A nanobody against a Thermotogota HMA domain-containing protein

The starting design is a 119-residue nanobody that lies across the beta strands of its target, an HMA domain-containing protein from a Thermotogota bacterium. Every structure and binding effect described here is computed, not measured.

Target sequence: MMNRLHILQFSQQLEESQAREIESLLEKLEGVIQAGVDADAGTLEVEYDDAVVSKFQIADFLKSHGYSVRV

Starting design: QVQLVESGGGLVQAGGSLRLSCAASGSIPRINAMGWYRQAPGKQRELVAAINIDESPYYADSVKGRFTISRDNAKNTVYLQMNSLKPGDTAVYYCNLAEFRGGRMEKYWGQGTQVTVSS

Predicted complex (target, then binder):
């Protein structure tokens, strides 16, 4: 078991409502422990169990909901 | 509380190199991510590079192949080696440490160090 915390950059500007939505979506994703979105910086800080989910799967999940991050 | 102290900025000719350092002190969480952001005049702050505790790096496309981020976990210090510098790299560079505390994201910032690349 290895928890990771990564910072990822969104490819788009975010509003506060979008930031809160992204956090809510990610907290439901298996393997994600915590997520924080800084709408001003356009970044995602995500803590996850890398035995359960990868940063690429997190990025793909976000893309399916209309949000692109660079990995 | 976490304190971040940056060093290594300066004036350099295009094509040159600089190495930034950032030492974290205080109550350093075991699980954290550290990184470098930059902000040029009239532009928004942008993430340049980040590195987590297991030393997996991220780079912005504009710096890939030229910049290298690394960390010394024993010293809680992150480094940014900047090679092949371009005038467009001119900015104030900020060190960042991110953690989750009590279910909230906490971000800590250094004071910033100026990097100026002359053509």
């Amino acid at each position: 078991m290895m928890n990771r915390l990564h910072i990822l950059q969104f490819s788009q500007q975010l509003e506060e409502s979008q930031a809160r939505e992204i956090e809510s979506l990610l907290e439901k994703l298996e393997g994600v422990i915590q997520a924080g979105v800084d709408a001003d910086a356009g970044t995602l800080e995500v803590e996850y169990d890398d035995a359960v989910v990868s940063k690429f799967q997190i990025a793909d999940f976000l893309k399916s909901h209309g949000y692109s991050v660079r990995v | 509380q976490v304190q971040l102290v940056e060093s290594g900025g300066g004036l350099v000719q295009a094509g040159g190199s600089l190495r930034l350092s950032c030492a974290a002190s205080g109550s350093i969480p075991r699980i954290n991510a550290m990184g470098w952001y930059r902000q040029a005049p009239g532009k928004q702050r942008e993430l340049v590079a980040a590195i987590n505790i297991d030393e997996s790096p991220y780079y912005a496309d504009s710096v890939k192949g030229r910049f290298t981020i690394s960390r010394d976990n024993a010293k809680n210090t992150v480094y940014l080696q900047m090679n092949s510098l371009k005038p467009g790299d001119t900015a104030v560079y900020y060190c960042n440490l991110a953690e989750f505390r009590g279910g909230r994201m906490e971000k800590y910032w250094g004071q910033g160090t100026q990097v100026t690349v002359s053509s």

Residues are numbered sequentially along each chain, not by an antibody scheme. All three binding loops (CDRs) take part. In CDR1, Ile31 and Ala33 rest on target Leu5. In CDR2, Asn52 and Asp54 meet target His6 and Arg4. In CDR3, Phe100 covers a broad patch of strand, while Lys107 pairs with target Asp38 and Glu45. Framework residues, including Tyr37 and Leu47, add further contacts. Each trial alters the best binder so far, called the current lead.

Trial 1 changes alanine 33 to isoleucine and, in CDR2, tyrosine 58 to phenylalanine. Ala33 touches target Leu5 and Ile7, and Tyr58 touches target Arg70 and Val71. With these changes, the binder likely ranks alongside the current lead, which stays. Ile33 keeps the same partners, while Phe58 lies against target Ile7, Gln9 and Val71, a rearrangement with no apparent net benefit.

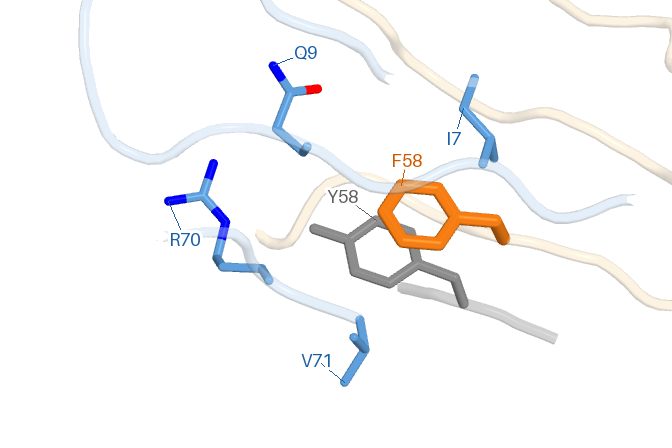
Tyrosine 58 to phenylalanine, with the old side chain gray, the new one orange, and target Ile7, Gln9, Arg70 and Val71 blue. Throughout, dashed lines are the polar contacts of just the one model drawn; the text counts only contacts that most of the models share.

Trial 2 changes asparagine 52 and aspartate 54 to serines. Asn52 hydrogen-bonds to target His6, and Asp54 forms a salt bridge with target Arg4. The pair is worth a look, because it greatly impairs predicted binding. The variant cannot be placed reliably on the target. Short, uncharged serines probably fail to replace one or both links.

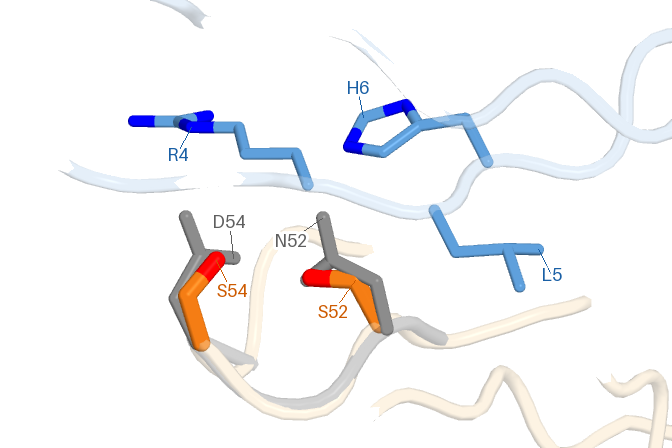
Asparagine 52 and aspartate 54 to serines, overlaid on the earlier pose by target Arg4, Leu5 and His6.

Trial 3 changes lysine 107 to leucine. The lysine bridges target Asp38 and Glu45 and hydrogen-bonds to target Thr43. Here is what the change does: it sharply lowers predicted affinity. No dependable pose emerges, but this acidic patch likely needs the positive charge and hydrogen-bond donor that leucine lacks.

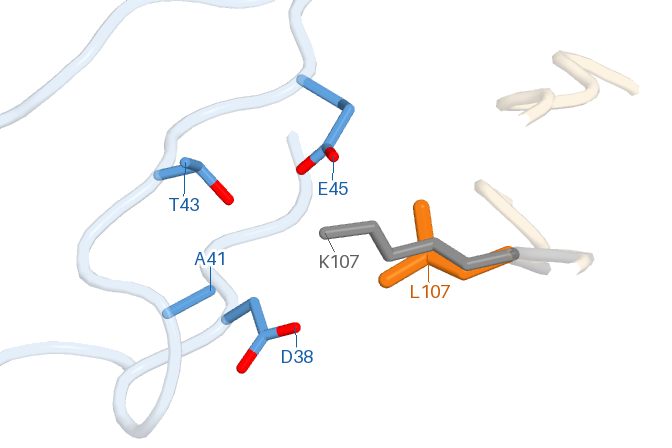
Lysine 107 to leucine, overlaid on the earlier pose by target Asp38, Thr43 and Glu45.

Trial 4 changes asparagine 52 to serine and, in CDR3, asparagine 96 to tyrosine. Asn52 bonds to target His6, while Asn96 only grazes target Ile7. The computed verdict on this variant is a loss in affinity. Its placement is uncertain, so a missing hydrogen bond and crowding by tyrosine both remain possible causes.

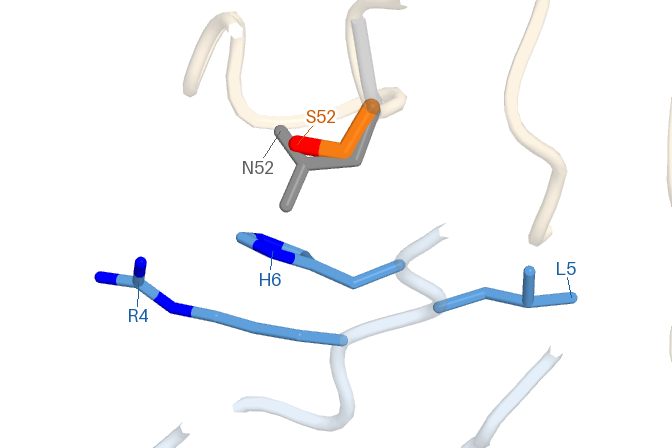
Asparagine 52 to serine, overlaid on the earlier pose by target Arg4, Leu5 and His6.

In trial 5, consider alanine 33 to isoleucine with phenylalanine 100 to serine. Ala33 touches target Leu5 and Ile7, and Phe100 covers target Leu5, Gln34 through Gly36, and Glu45 through Glu47. Predicted affinity is raised, and this variant becomes the current lead. Ile33 adds target His6, and Ser100 hydrogen-bonds to target Glu47. Binder Tyr37 and the Arg104 backbone gain hydrogen bonds to target Glu45 and Gln34, respectively. Fuller packing and new bonds may outweigh the lost ring, though neither change can be credited alone.

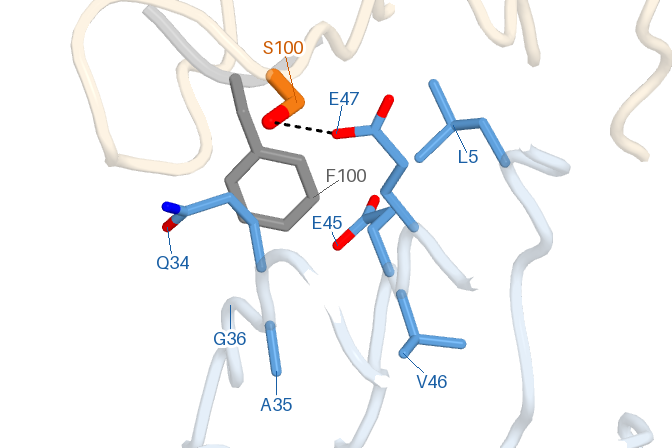
Phenylalanine 100 to serine, with target Leu5, Gln34, Glu45 and Glu47.

Trial 6 changes isoleucine 31 to valine and, in CDR3, arginine 104 to lysine. Ile31 rests on target Leu5, and the Arg104 backbone bonds to target Gln34. Set against the current lead, the variant's modelled binding is judged about equivalent, and it is not kept. Val31 still reaches Leu5, while Lys104 only brushes Gln34, suggesting that the backbone bond is dispensable.

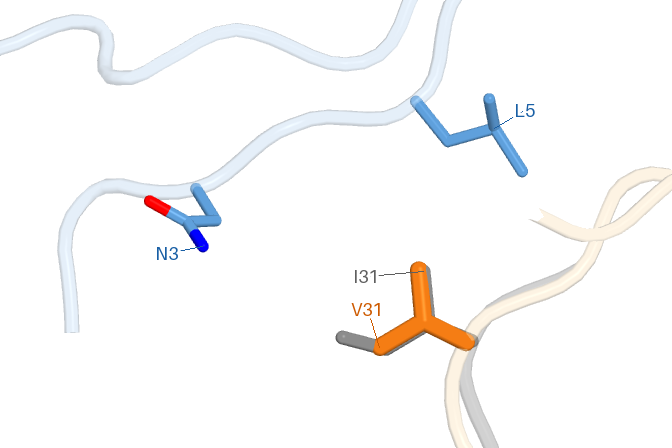
Isoleucine 31 to valine, with target Asn3 and Leu5.

Trial 7 changes aspartate 54 to leucine and tyrosine 58 to tryptophan. In the current lead, Asp54 just reaches target Arg4 and Tyr58 leans on target Gln9. With these changes, the binder likely ranks far below the current lead. Its pose is unresolved; the lost charge, the bulkier ring or both could be responsible.

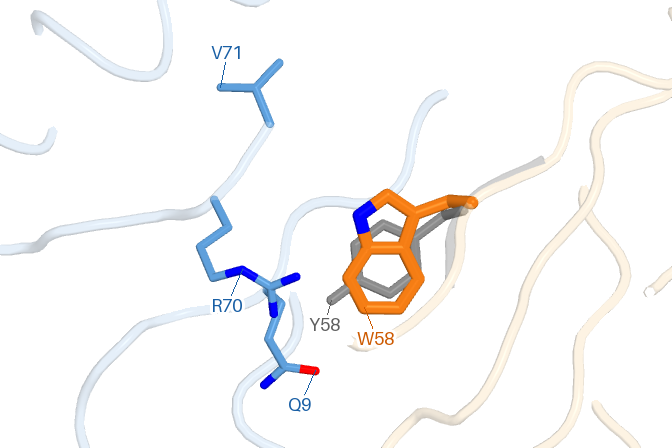
Tyrosine 58 to tryptophan, overlaid on the earlier pose by target Gln9, Arg70 and Val71.

Trial 8 changes serine 56 to aspartate, at a CDR2 position with no consistent target contact. The change deserves a look, because it improves predicted binding, and it joins the current lead. Asp56 now sits against target His6. The gain belongs to this change alone, and may reflect both the added contact and a negative charge suited to nearby basic residues.

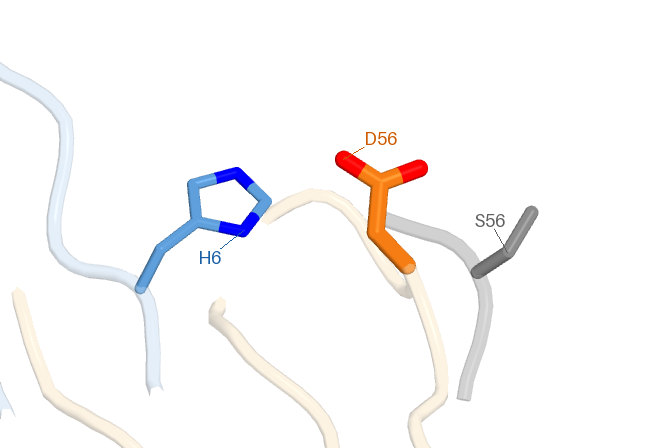
Serine 56 to aspartate, with target His6.

Trial 9 changes glutamate 99 to tryptophan and methionine 105 to histidine, both in CDR3. Glu99 grazes target Leu5, whereas Met105 spreads over target Leu5, Gln34 through Gly36, Glu45 and Val46. Here is what the pair does: it greatly lowers expected affinity. The binder shifts, with His105 meeting target Arg20 and Glu23 and Trp99 skimming target Gln34. Despite new bonds elsewhere, CDR1 loses contacts with target Leu5, His6 and Ile7, which plausibly explains the drop.

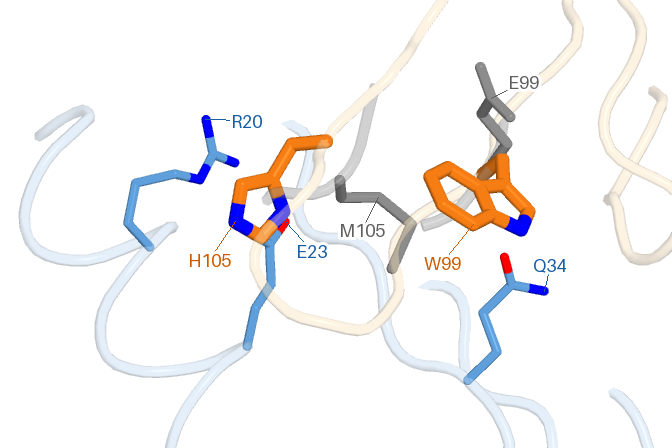
Methionine 105 to histidine and glutamate 99 to tryptophan, with the old binder overlaid on the new pose by target Arg20, Glu23 and Gln34.

Trial 10 changes alanine 50 to glycine, in CDR2, and methionine 105 to tyrosine. Ala50 lightly touches target Ile7, and Met105 covers the patch around target Gly36. The prediction for this variant is a large loss in affinity. Gly50 makes no lasting contact, Tyr105 keeps only Gly36, and binder Ala98 leaves target Glu45. As in trial 9, a rigid ring may fit poorly at 105, though neither trial isolates it.

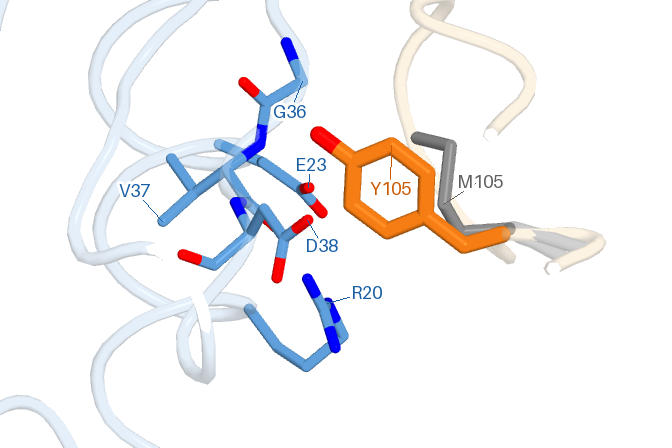
Methionine 105 to tyrosine, with the old binder overlaid on the new pose by target Gly36, Val37 and Asp38.

For trial 11, consider tyrosine 58 to histidine with serine 100 to phenylalanine. Tyr58 touches target Gln9, while Ser100 touches target Gln34 and bonds to target Glu47. Predicted affinity is neither clearly raised nor lowered, so the current lead stands. His58 hydrogen-bonds to Gln9 and meets target Ile7. Phe100 regains most of its patch, but binder Met105 loses target Leu5, Gln34 and Ala35, suggesting that the two compete for one surface.

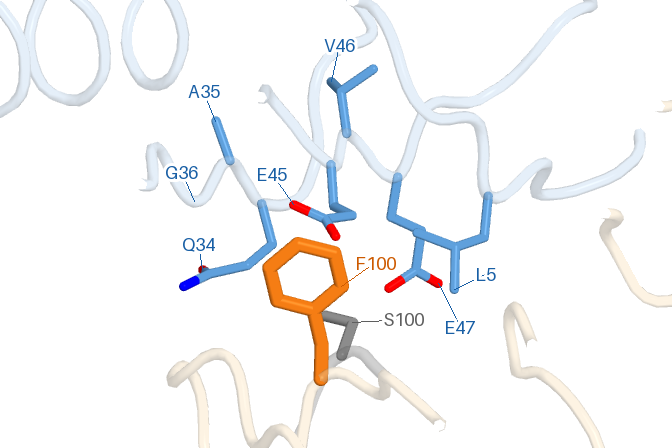
Serine 100 to phenylalanine, with target Leu5, Gln34, Ala35 and Glu47.

Trial 12 changes serine 100 to phenylalanine and methionine 105 to leucine. Ser100 bonds to target Glu47, beside the strand surface under Met105. Compared with the current lead, modelled binding is judged better, and both changes are kept. Phe100 covers its whole original patch, while Leu105 touches just target Gly36 and Glu45. Binder Lys107 regains its bond to target Thr43, though binder Tyr37 loses its bond to Glu45. The shorter leucine may be a better neighbour for the ring than methionine.

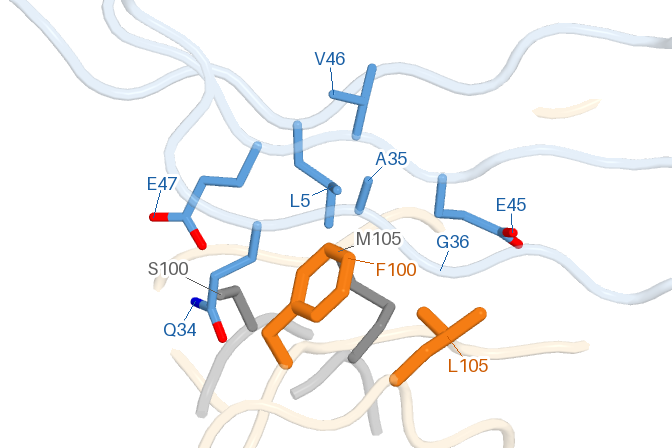
Serine 100 to phenylalanine and methionine 105 to leucine, with target Leu5, Gly36, Glu45 and Glu47.

Trial 13 changes isoleucines 31 and 33 to valines. Both touch target Leu5, and Ile33 also reaches target His6 and Ile7. With the valines, the binder likely ranks level with the current lead, which is retained. Each valine touches only Leu5, so the extra reach of Ile33 seems to matter little here.

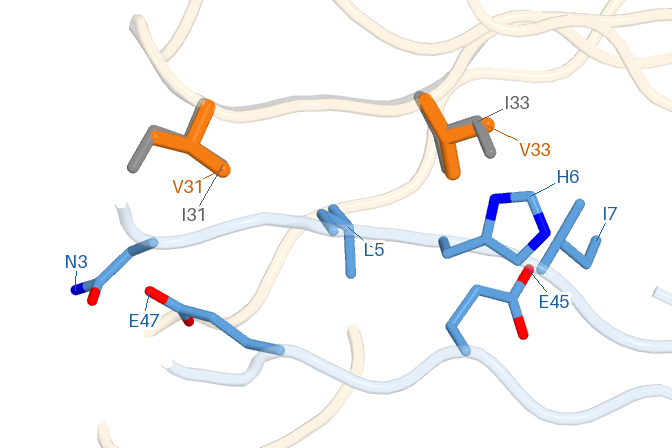
Isoleucines 31 and 33 to valines, with target Leu5, His6 and Ile7.

Trial 14 changes phenylalanine 100 to tyrosine and lysine 107 to leucine. Phe100 covers its strand patch, and Lys107 holds target Asp38, Thr43 and Glu45. This pair merits a look, because it severely impairs predicted binding. There is no trustworthy pose to inspect. Leucine at 107 was enough for a large loss in trial 3, so the tyrosine's effect remains unknown.

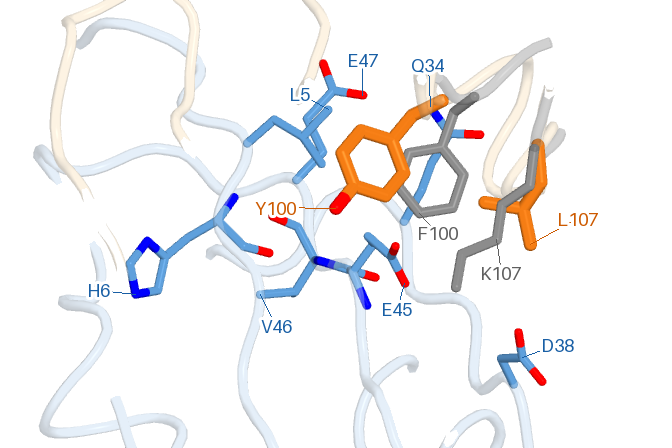
Phenylalanine 100 to tyrosine and lysine 107 to leucine, overlaid on the earlier pose by target Gln34, Asp38 and Glu45.

Trial 15 changes aspartate 54 to glutamine and phenylalanine 100 to leucine. Asp54 pairs with target Arg4, and Phe100 spans the patch including target Gly36 and Glu45. Here is the result: predicted affinity falls. Gln54 touches Arg4 without a salt bridge, and Leu100 misses Gly36 and Glu45. These losses apparently outweigh new backbone bonds to target Gln34 and a salt bridge from binder Arg45 to target Asp38.

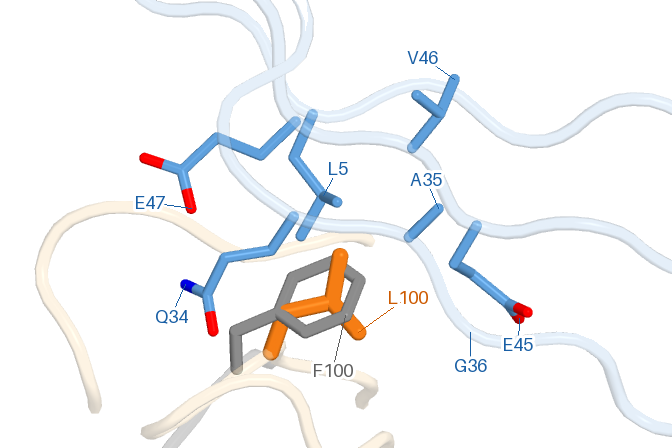
Phenylalanine 100 to leucine, with target Leu5, Gln34, Gly36 and Glu45.

Trial 16 changes alanine 98 and leucine 105 to isoleucines. Both CDR3 residues touch target Glu45, and Leu105 also meets target Gly36. For this variant, the computed outcome is a large loss in affinity. No reliable pose shows why, although isoleucine branches close to the backbone and might crowd this spot.

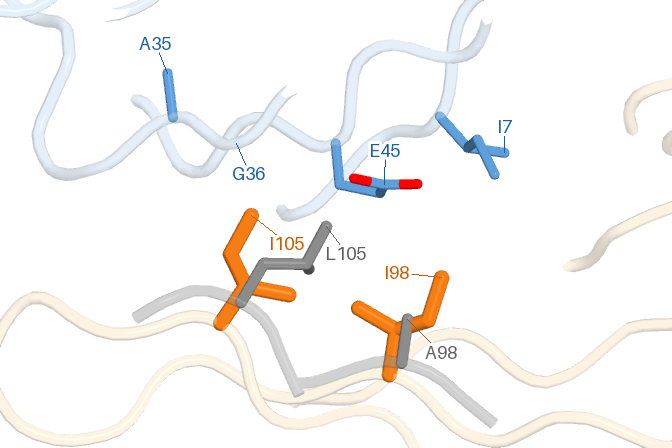
Alanine 98 and leucine 105 to isoleucines, with target Ile7, Gly36 and Glu45.

In trial 17, consider isoleucine 31 to leucine with tyrosine 58 to leucine. Ile31 touches target Leu5, and Tyr58 now lies against target Ile7, Gln9, Arg70 and Val71. Relative to the current lead, expected affinity is raised, and both changes carry forward. Leu31 adds target Asn3 and Glu47, Leu58 trades Gln9 for target Leu8, and the binder's Tyr59 backbone bonds to Arg70. Together, the leucines may let the surfaces settle more closely.

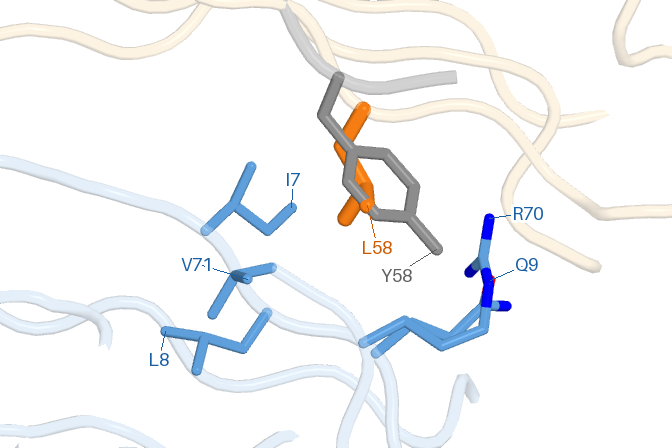
Tyrosine 58 to leucine, with target Ile7, Leu8, Arg70 and Val71.

Trial 18 changes glycine 103 to arginine and lysine 107 to leucine, both in CDR3. Gly103 skims target Gln34, while Lys107 bridges target Asp38 and Glu45. Weighed against the current lead, modelled binding is judged worse. Arg103 forms a salt bridge with target Glu27, but Leu107 scarcely reaches the acidic pair. The new bridge seems unable to make up for those lost.

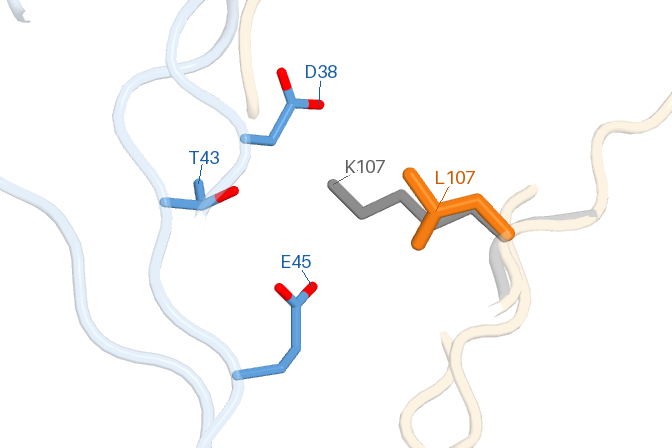
Lysine 107 to leucine, with target Asp38, Thr43 and Glu45.

Trial 19 changes aspartate 54 to tyrosine and aspartate 56 to valine. In the current lead, they form salt bridges with target Arg4 and Lys55, respectively. With these changes, the binder likely ranks below the current lead. Tyr54 only brushes target Asn3 and Arg4, and Val56 keeps just a contact with target His6. Losing one or both charge pairs is the probable cause.

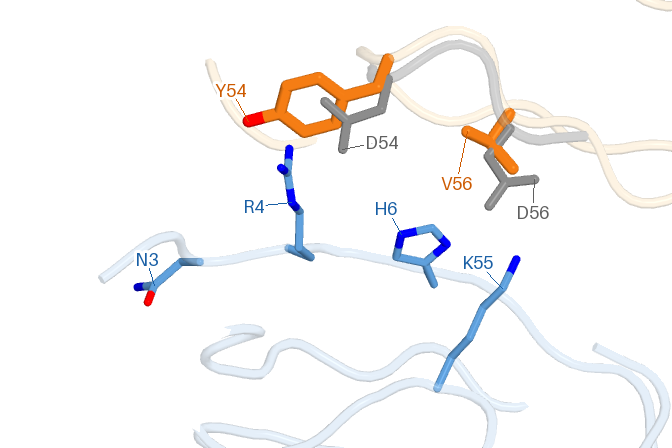
Aspartate 54 to tyrosine and aspartate 56 to valine, with target Arg4, His6 and Lys55.

The best design overall comes from trial 17, with a confidently modelled interface and predicted binding far better than the start. It carries isoleucine 31 to leucine, alanine 33 to isoleucine, serine 56 to aspartate, tyrosine 58 to leucine and methionine 105 to leucine. Position 100 is back to phenylalanine.

Final design: QVQLVESGGGLVQAGGSLRLSCAASGSIPRLNIMGWYRQAPGKQRELVAAINIDEDPLYADSVKGRFTISRDNAKNTVYLQMNSLKPGDTAVYYCNLAEFRGGRLEKYWGQGTQVTVSS

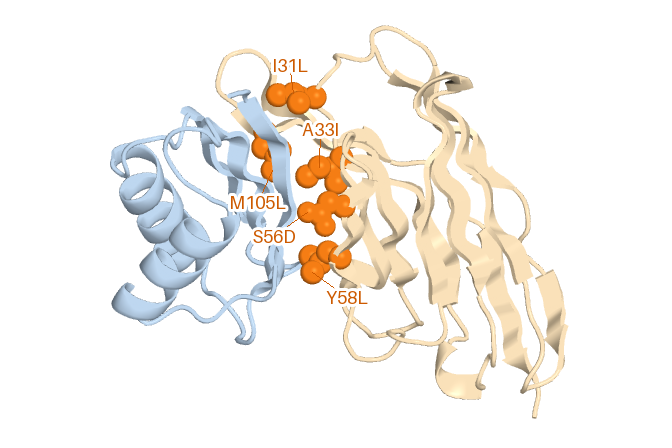
The final complex, with the target pale blue, the binder pale orange, and side chains that differ from the start as orange spheres.

Against this target, the predictions favor hydrophobic packing across the strands, flanked by matched charges. The clearest single-change evidence supports binder Lys107, facing target Asp38 and Glu45, and binder Asp56, near target His6 and Lys55. Binder Asp54, opposite target Arg4, and the hydrogen-bonding Asn52 also look worth keeping, though each is altered only alongside another change.

For packing, the predictions favor aliphatic side chains at binder positions 31, 33 and 58, along target Leu5 through Leu8, with leucine, isoleucine and leucine the best combination tried. Over target Gly36 and Glu45 they favor binder Phe100 with Leu105, although Ser100 with Met105 is also workable.

The predictions argue against removing the flanking charges, even when a salt bridge appears elsewhere. On the weaker evidence of paired changes, they also disfavor rings at binder position 105, isoleucines together at 98 and 105, and large aromatic side chains at 96 or 99.